# Designing a minibinder against glycine cleavage system H protein

A phenylalanine sits on a strand of glycine cleavage system H protein, offering its aromatic ring to a binder. Around it lie two valines, several acidic side chains and a loop carrying a lysine.

Target sequence: MTTYYTKEHEWLRVDGDVATVGITAHAAEELGEIVFFEVTAQGAIKQGDSAAVVESVKAASDIYAPVNGEVVEANPALADDPSLINSAPEADGWMFTMRLADAAQLDDLLDAEAYKALIG

Starting design, a helical minibinder of 87 residues: RSRRSLERLKRRMREVVRKAMEELRERGIRDRGAFEEIERELEEIMRKVRDERELRKRFREILRRIRRMWQEAEERRRRWRRRRRRR

Folding the sequences together gives this model.
Amino acid sequence: MTTYYTKEHEWLRVDGDVATVGITAHAAEELGEIVFFEVTAQGAIKQGDSAAVVESVKAASDIYAPVNGEVVEANPALADDPSLINSAPEADGWMFTMRLADAAQLDDLLDAEAYKALIG
Amino acid sequence: RSRRSLERLKRRMREVVRKAMEELRERGIRDRGAFEEIERELEEIMRKVRDERELRKRFREILRRIRRMWQEAEERRRRWRRRRRRR
């Protein structure tokens, strides 16, 4: 199981041809308390498409697909308690799963060391 | 979505909005008319809305109003801090 990152502060945890997607603790901290979350994409998505929306009292942000694929499941716990994104962004606060279309796209993403360097 | 689940979601959203308004008051936002309008909208939602999609749509509209108030307060605070640093 391998975790990749985007410059837009999404993480992608790959297990075979299925990946789990969320936002990093850094992103969750910048947004503040999340009070609304919705997966807006269904089925096929392209890298960079908006797949979900998060909103806090202070900000609203799109969550972008890290790679091409197909959305499989939205985290049902977030419908009732989106603040899981703040308390456990890289664990129980996962946002959606997707099936990967092209594993070669992972080569363009950041590993943990590169992401840590990005956020300083 | 069951009727019980929808009512639970409404109560959670109302709690979020009321907490946000209290935090605005603590930051010195004094627009009582705007707060009263938001409270009236919440009560209408609790009484009339029976559809989750409509609920989420109206909740987001309230959040946009609150967010604008937050942004206004934050801009005033940033200007105040810049002026003090020049001293």

That ring is the target's Phe36. The binder's third helix runs past it to the loop from Ser56 to Ala59, while the first helix meets target Glu33, Val35, Val57 and Asp80.

All structures and outcomes here come from a prediction model, not from measurements. Each trial makes one or two substitutions in the running best binder and is compared with it.

## The third helix, along the strands and loop

Trial 1 makes Lys19Glu + Arg67Pro, and predicted affinity drops sharply. Lys19 had a salt bridge to target Glu33, while Arg67 paired with target Glu55 and hydrogen-bonded to the backbone of Ser56. The variant has no reliable placement. Charge repulsion and a helix-breaking proline could each be responsible.

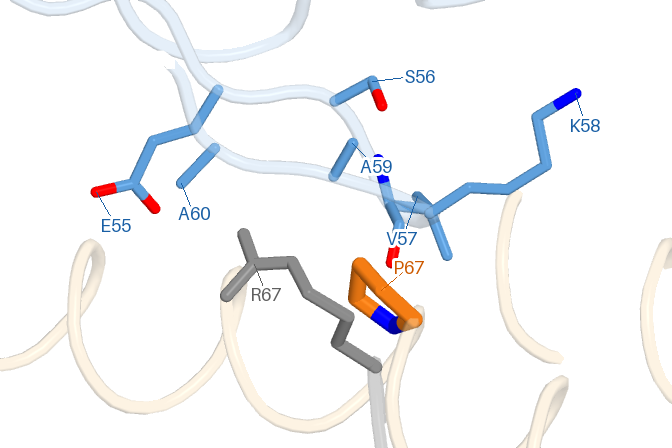
Arg67Pro overlaid on the earlier pose beside target Glu55 to Ala60, with the old side chain gray, the new one orange and target residues blue. Throughout, dashed lines are the polar contacts of just the one model drawn; the text counts only contacts that most of the models share.

With Arg67His alone, in trial 2, the design is less likely to bind, by the model, and its pose is uncertain. Histidine is shorter and mostly uncharged, so it probably cannot reproduce arginine's salt bridge or its packing against target Lys58 and Ala59.

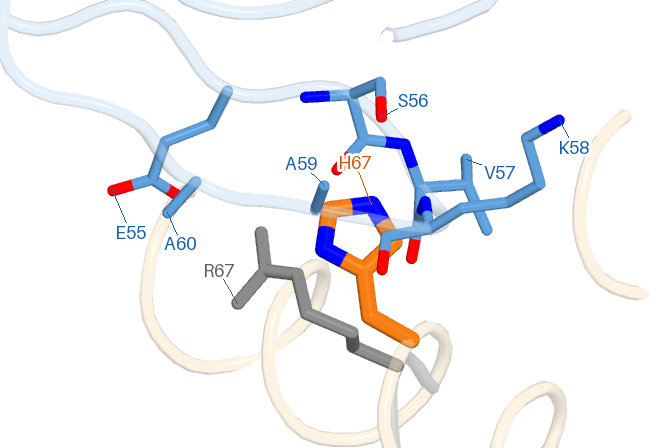
Arg67His overlaid on the earlier pose, beside target Glu55 to Ala60.

Trial 3, Arg56Trp + Arg60Ser, greatly decreases predicted affinity. Both arginines lay against target Phe36, and Arg60 also paired with target Glu55. The model cannot dock the variant convincingly, and the cost of a bulky tryptophan cannot be separated from that of a short, neutral serine.

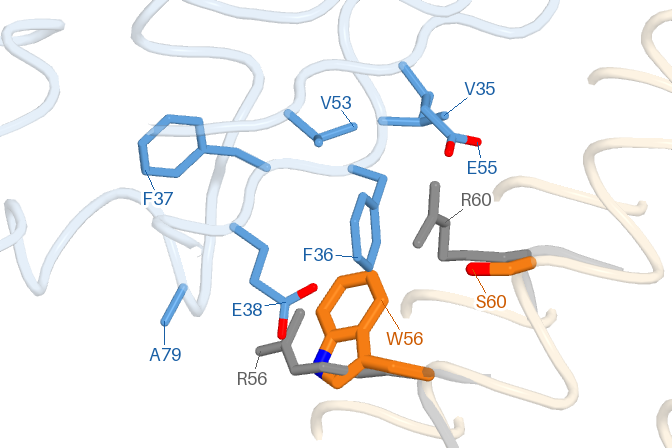
Arg56Trp + Arg60Ser overlaid on the earlier pose, near target Phe36, Glu38 and Glu55.

## Around the two valines

Trial 4 brings Met13Ala + Trp70Tyr, and predicted affinity increases. Trp70 only grazed target Val57, whereas tyrosine rests against both Val57 and Lys58. Ala13 brushes target Val35, where methionine had no lasting contact. The smaller ring may suit the loop better, though either substitution could be responsible.

Elsewhere, binder Ser5 gains a hydrogen bond to target Asp80, and binder Leu9 meets target Phe36 and Pro82. Binder Arg60 leaves Phe36, and Arg67 loses its salt bridge. Both substitutions are carried forward.

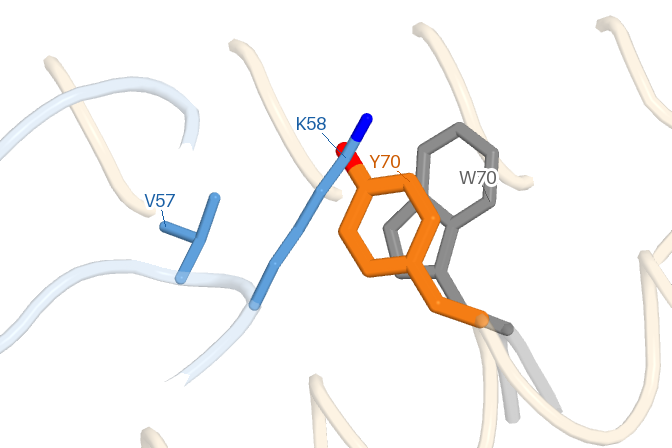
Trp70Tyr beside target Val57 and Lys58, with the old binder overlaid on the new pose.

Val16Ala, in trial 5, makes binding more likely, by the model, and joins the running best. Valine touched target Glu33 and Val35. Alanine keeps only Glu33, while binder Ile66 gains contact with target Val57. A smaller side chain may let the helices settle more comfortably.

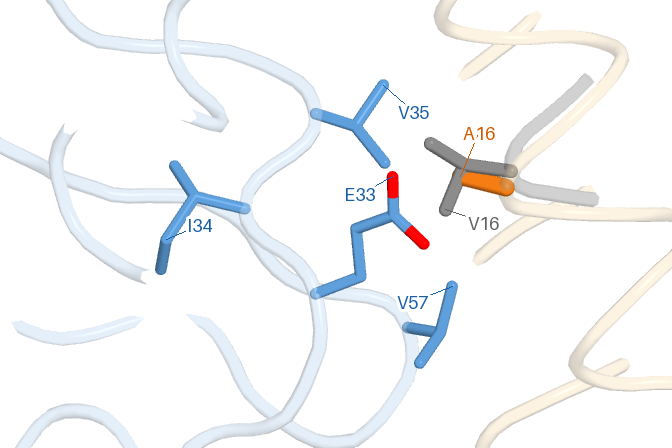
Val16Ala with target Glu33, Ile34, Val35 and Val57.

## The Asp80 edge and the loop

In trial 6, Ser5Glu lowers predicted affinity steeply. Serine's hydrogen bond to target Asp80 gives way to simple contact, and binder Arg1 loses its salt bridge to the same residue. Placing one carboxylate beside another is probably unfavorable.

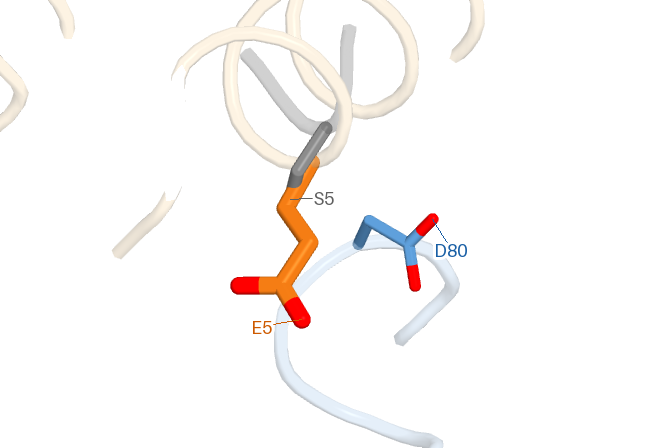
Ser5Glu beside target Asp80.

Trial 7 tries Ser5Tyr, and predicted affinity decreases. Tyrosine only skims target Ala79 and Asp80, and binder Arg1 loses its hold on both. Since a neutral replacement also costs something, serine's small size and hydrogen bond seem to matter as well as charge.

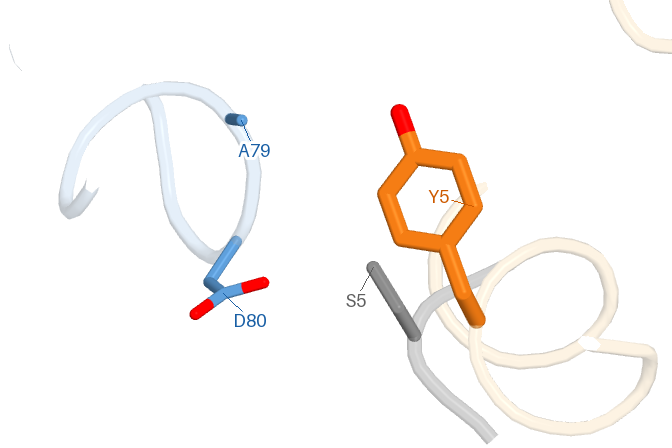
Ser5Tyr beside target Ala79 and Asp80.

Arg67Ile, in trial 8, leaves the design far less likely to bind, by the model. In the running best, Arg67 again pairs with target Glu55, hydrogen-bonds to the backbone of Ser56 and Ala59, and lies along Lys58 to Ala60. Isoleucine's side chain can make none of those polar links, and no dependable pose emerges.

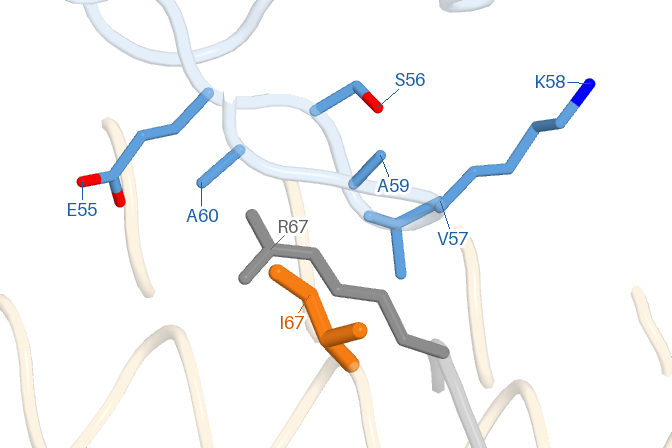
Arg67Ile with target Glu55 to Ala60.

Trial 9 combines Ser5Thr + Phe59Asn, with a large decrease in predicted affinity. Ser5 bonded to target Asp80 and Phe59 met target Phe36, but the variant's placement is unresolved. Threonine retains a hydroxyl, so the lost ring is the likelier cause, though this pair cannot establish that.

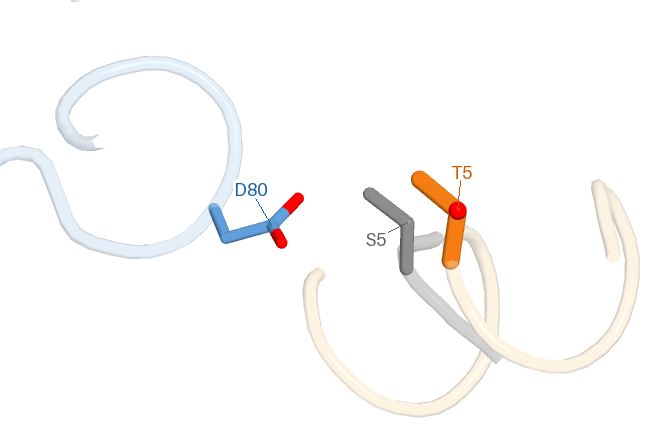
Ser5Thr overlaid on the earlier pose, beside target Asp80.

With Arg67Thr, in trial 10, predicted affinity falls a long way. Threonine hydrogen-bonds to the backbone of target Ser56 and Val57 but offers Glu55 no salt bridge. The binder shifts, gaining some first-helix contacts while its Arg1 leaves target Ala79 and Asp80. Backbone bonds apparently cannot replace arginine's reach and charge.

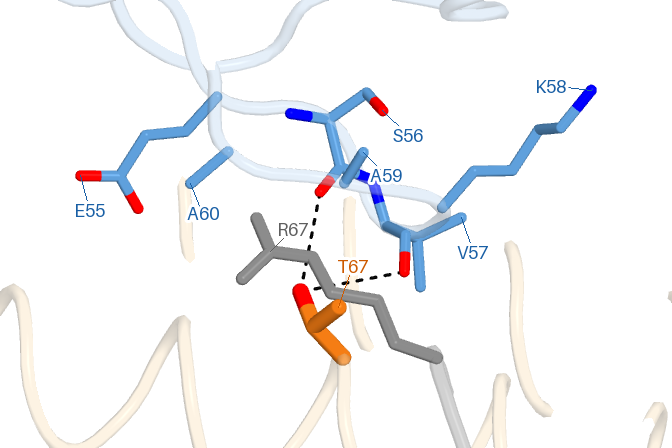
Arg67Thr with target Glu55 to Ala60.

## The patch around Phe36

Trial 11, Ala13Ile, sharply decreases predicted affinity. Alanine just brushed target Val35, whereas isoleucine presses on Phe36. Despite a new salt bridge between binder Glu23 and target Lys58, binder Leu9 and Ile66 lose target Pro82 and Val57, respectively. The added bulk may disturb the wider fit.

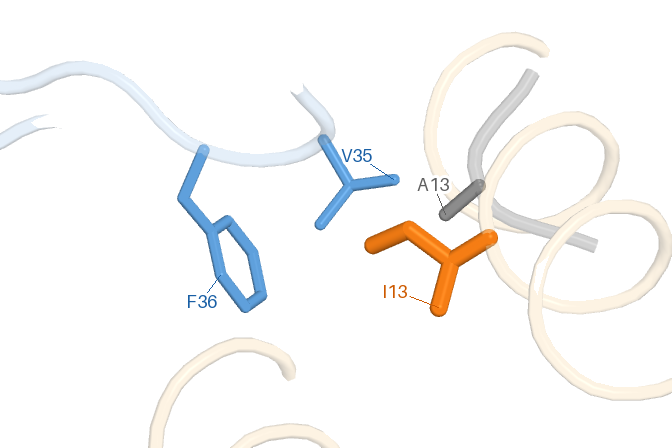
Ala13Ile beside target Val35 and Phe36.

After Arg8Ser + Ala16Asn, in trial 12, the model finds binding much less likely. Position 8 loses its salt bridge to target Asp80. Asn16 trades contact with target Glu33 for Val35 and Pro82, including a hydrogen bond to the Val35 backbone. The binder moves, and its Arg1 also leaves Asp80. Lost charge pairing or crowding could explain the result.

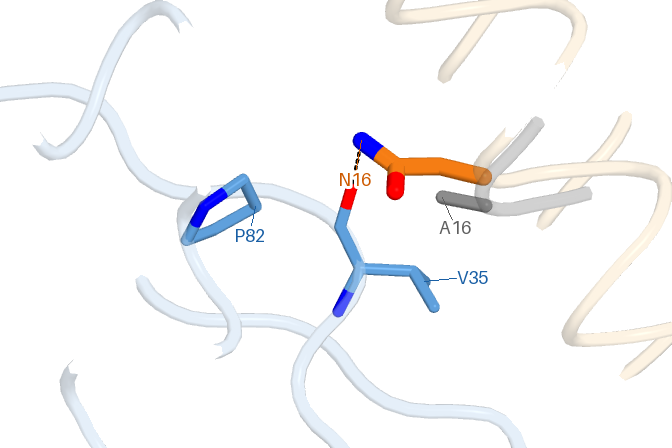
Ala16Asn near target Val35 and Pro82, with the old binder overlaid on the new pose.

Trial 13 is Phe59Tyr, and predicted affinity decreases greatly. The ring still meets target Phe36, although binder Ile66 loses target Val57. The extra hydroxyl may be hard to accommodate, but the contacts do little to explain so large an effect.

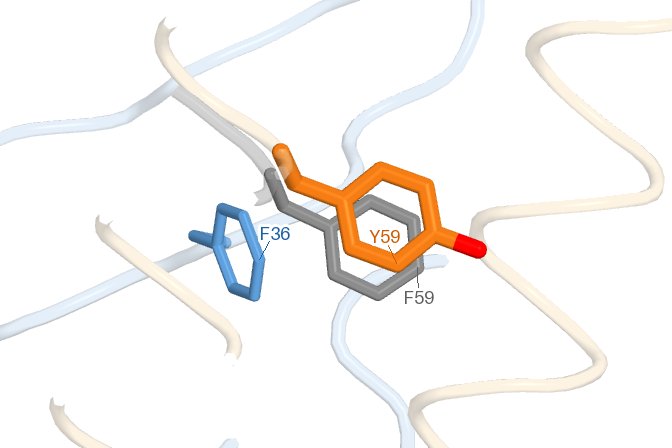
Phe59Tyr beside target Phe36.

Ala16Tyr + Leu63Tyr, in trial 14, brings a steep fall in predicted affinity. Ala16 touched target Glu33, and Leu63 sat against target Phe36 and Val57. The variant finds no clear pose, perhaps because one or both rings overfill the interface.

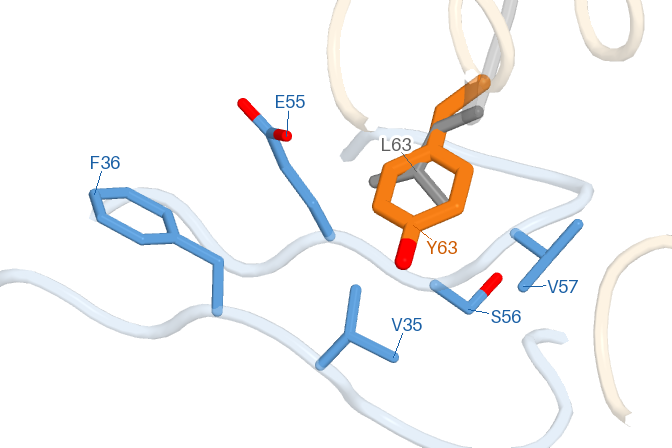
Leu63Tyr with target Val35, Phe36 and Glu55 to Val57.

In trial 15, Leu55Ser + Leu63Lys makes binding far less likely, by the model. Leu55 only grazed target Phe36, while Leu63 lay against it. Polar replacements plausibly weaken this hydrophobic patch or the binder's own core, but there is no trustworthy pose to inspect.

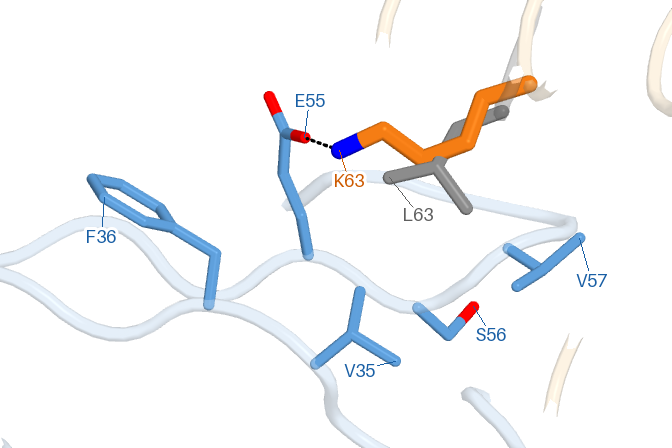
Leu63Lys with target Val35, Phe36 and Glu55 to Val57.

Trial 16 makes Leu63Met + Met69Ile, and predicted affinity increases. Position 63 moves from target Phe36 and Val57 to Glu55, while position 69 has no stable target contact before or after. As the binder shifts, its Ala16 reaches target Val35 and Phe36, its Arg12 meets Ala79, and its Arg1 releases Ala79 and Asp80. Flexible methionine may permit this fit, though Ile69 could contribute indirectly. Both enter the running best.

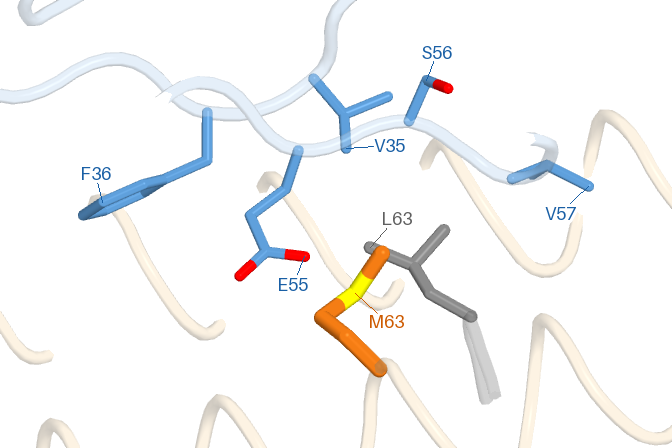
Leu63Met with target Val35, Phe36 and Glu55 to Val57.

## Beside the glutamates

With Glu23Asp + Arg67Tyr, in trial 17, predicted affinity drops heavily. Glu23 lay on target Val57 near Glu33, and Arg67 linked target Glu55 to the loop. The variant cannot be placed with confidence. This fits the other Arg67 replacements, although Asp23 may share the blame.

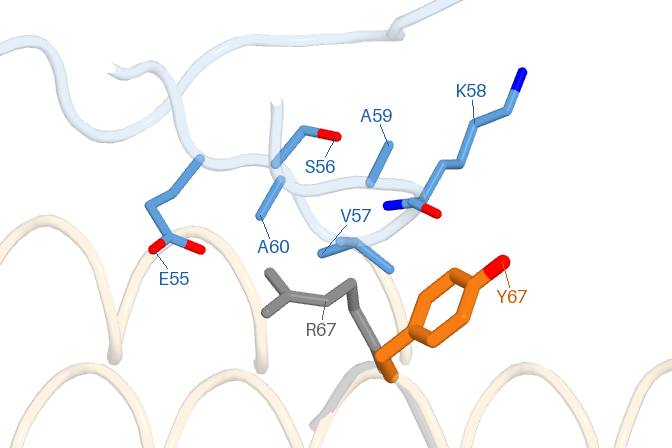
Arg67Tyr overlaid on the earlier pose, beside target Glu55 to Ala60.

Trial 18 repeats Phe59Tyr on the new running best, and predicted affinity again decreases greatly. Either ring contacts target Phe36 and Glu55, but with tyrosine, binder Met63 loses Glu55. The same result in two backgrounds suggests that the hydroxyl disrupts nearby packing.

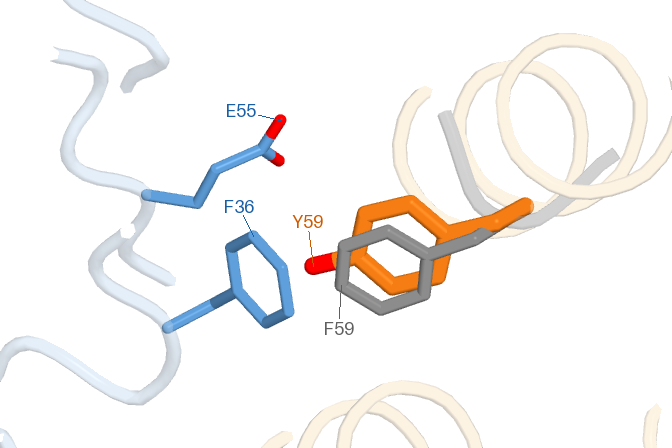
Phe59Tyr beside target Phe36 and Glu55.

Glu23Leu, in trial 19, leaves predicted affinity essentially unchanged. Leucine removes a negative charge near target Glu33 and touches both Glu33 and Val57, while binder Leu24 also reaches Val57. The contacts do not explain why this brings no gain, and Glu23 stays.

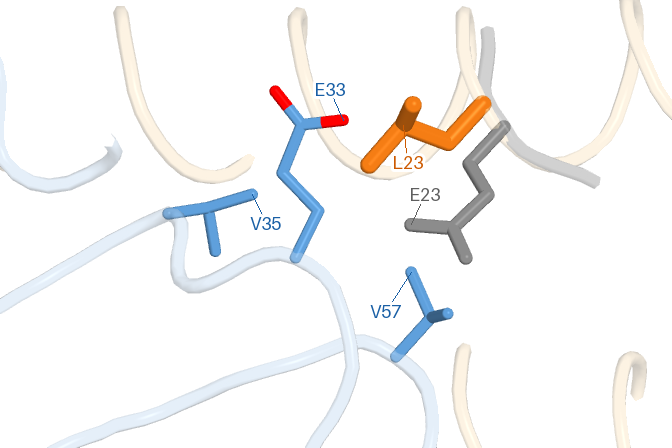
Glu23Leu with target Glu33, Val35 and Val57.

## The whole interface

The overall best is the design from trial 16, carrying Met13Ala + Val16Ala + Leu63Met + Met69Ile + Trp70Tyr. Its interface is confidently modelled, and its predicted affinity is far above that of the starting design.

Final sequence: RSRRSLERLKRRAREAVRKAMEELRERGIRDRGAFEEIERELEEIMRKVRDERELRKRFREIMRRIRRIYQEAEERRRRWRRRRRRR

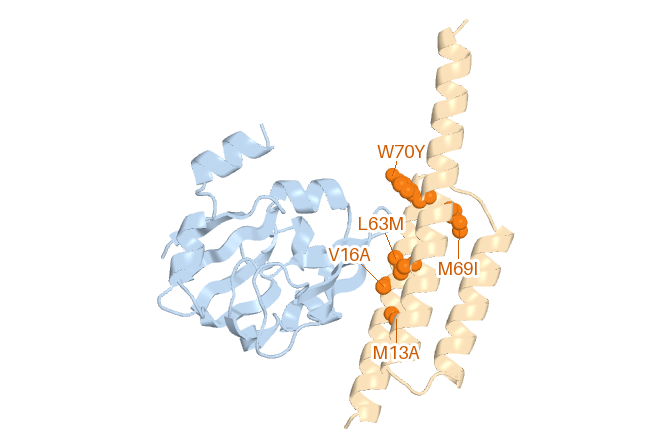
The final complex, with the target pale blue, the binder pale orange and side chains that differ from the start as orange spheres.

The predictions favor arginine at binder position 67, long enough to pair with target Glu55 while bonding to the loop's backbone, and phenylalanine at 59, against target Phe36. They also favor small side chains at 13 and 16, facing the strand that carries target Val35 and Phe36. Methionine at 63 and tyrosine at 70 suit target Glu55 and the loop, respectively, although each was tested only alongside another substitution. Binder Leu9 and Arg12 add packing around Phe36, and binder Arg56 pairs with target Glu38.

By the model, the things to avoid are replacing Arg67, adding a hydroxyl at 59 and putting bulk at 13. Where position 5 meets target Asp80, serine is preferred to an acidic or large residue. The paired trials also caution, less directly, against tyrosine or lysine at 63 and against giving up salt bridges to the target's acidic side chains.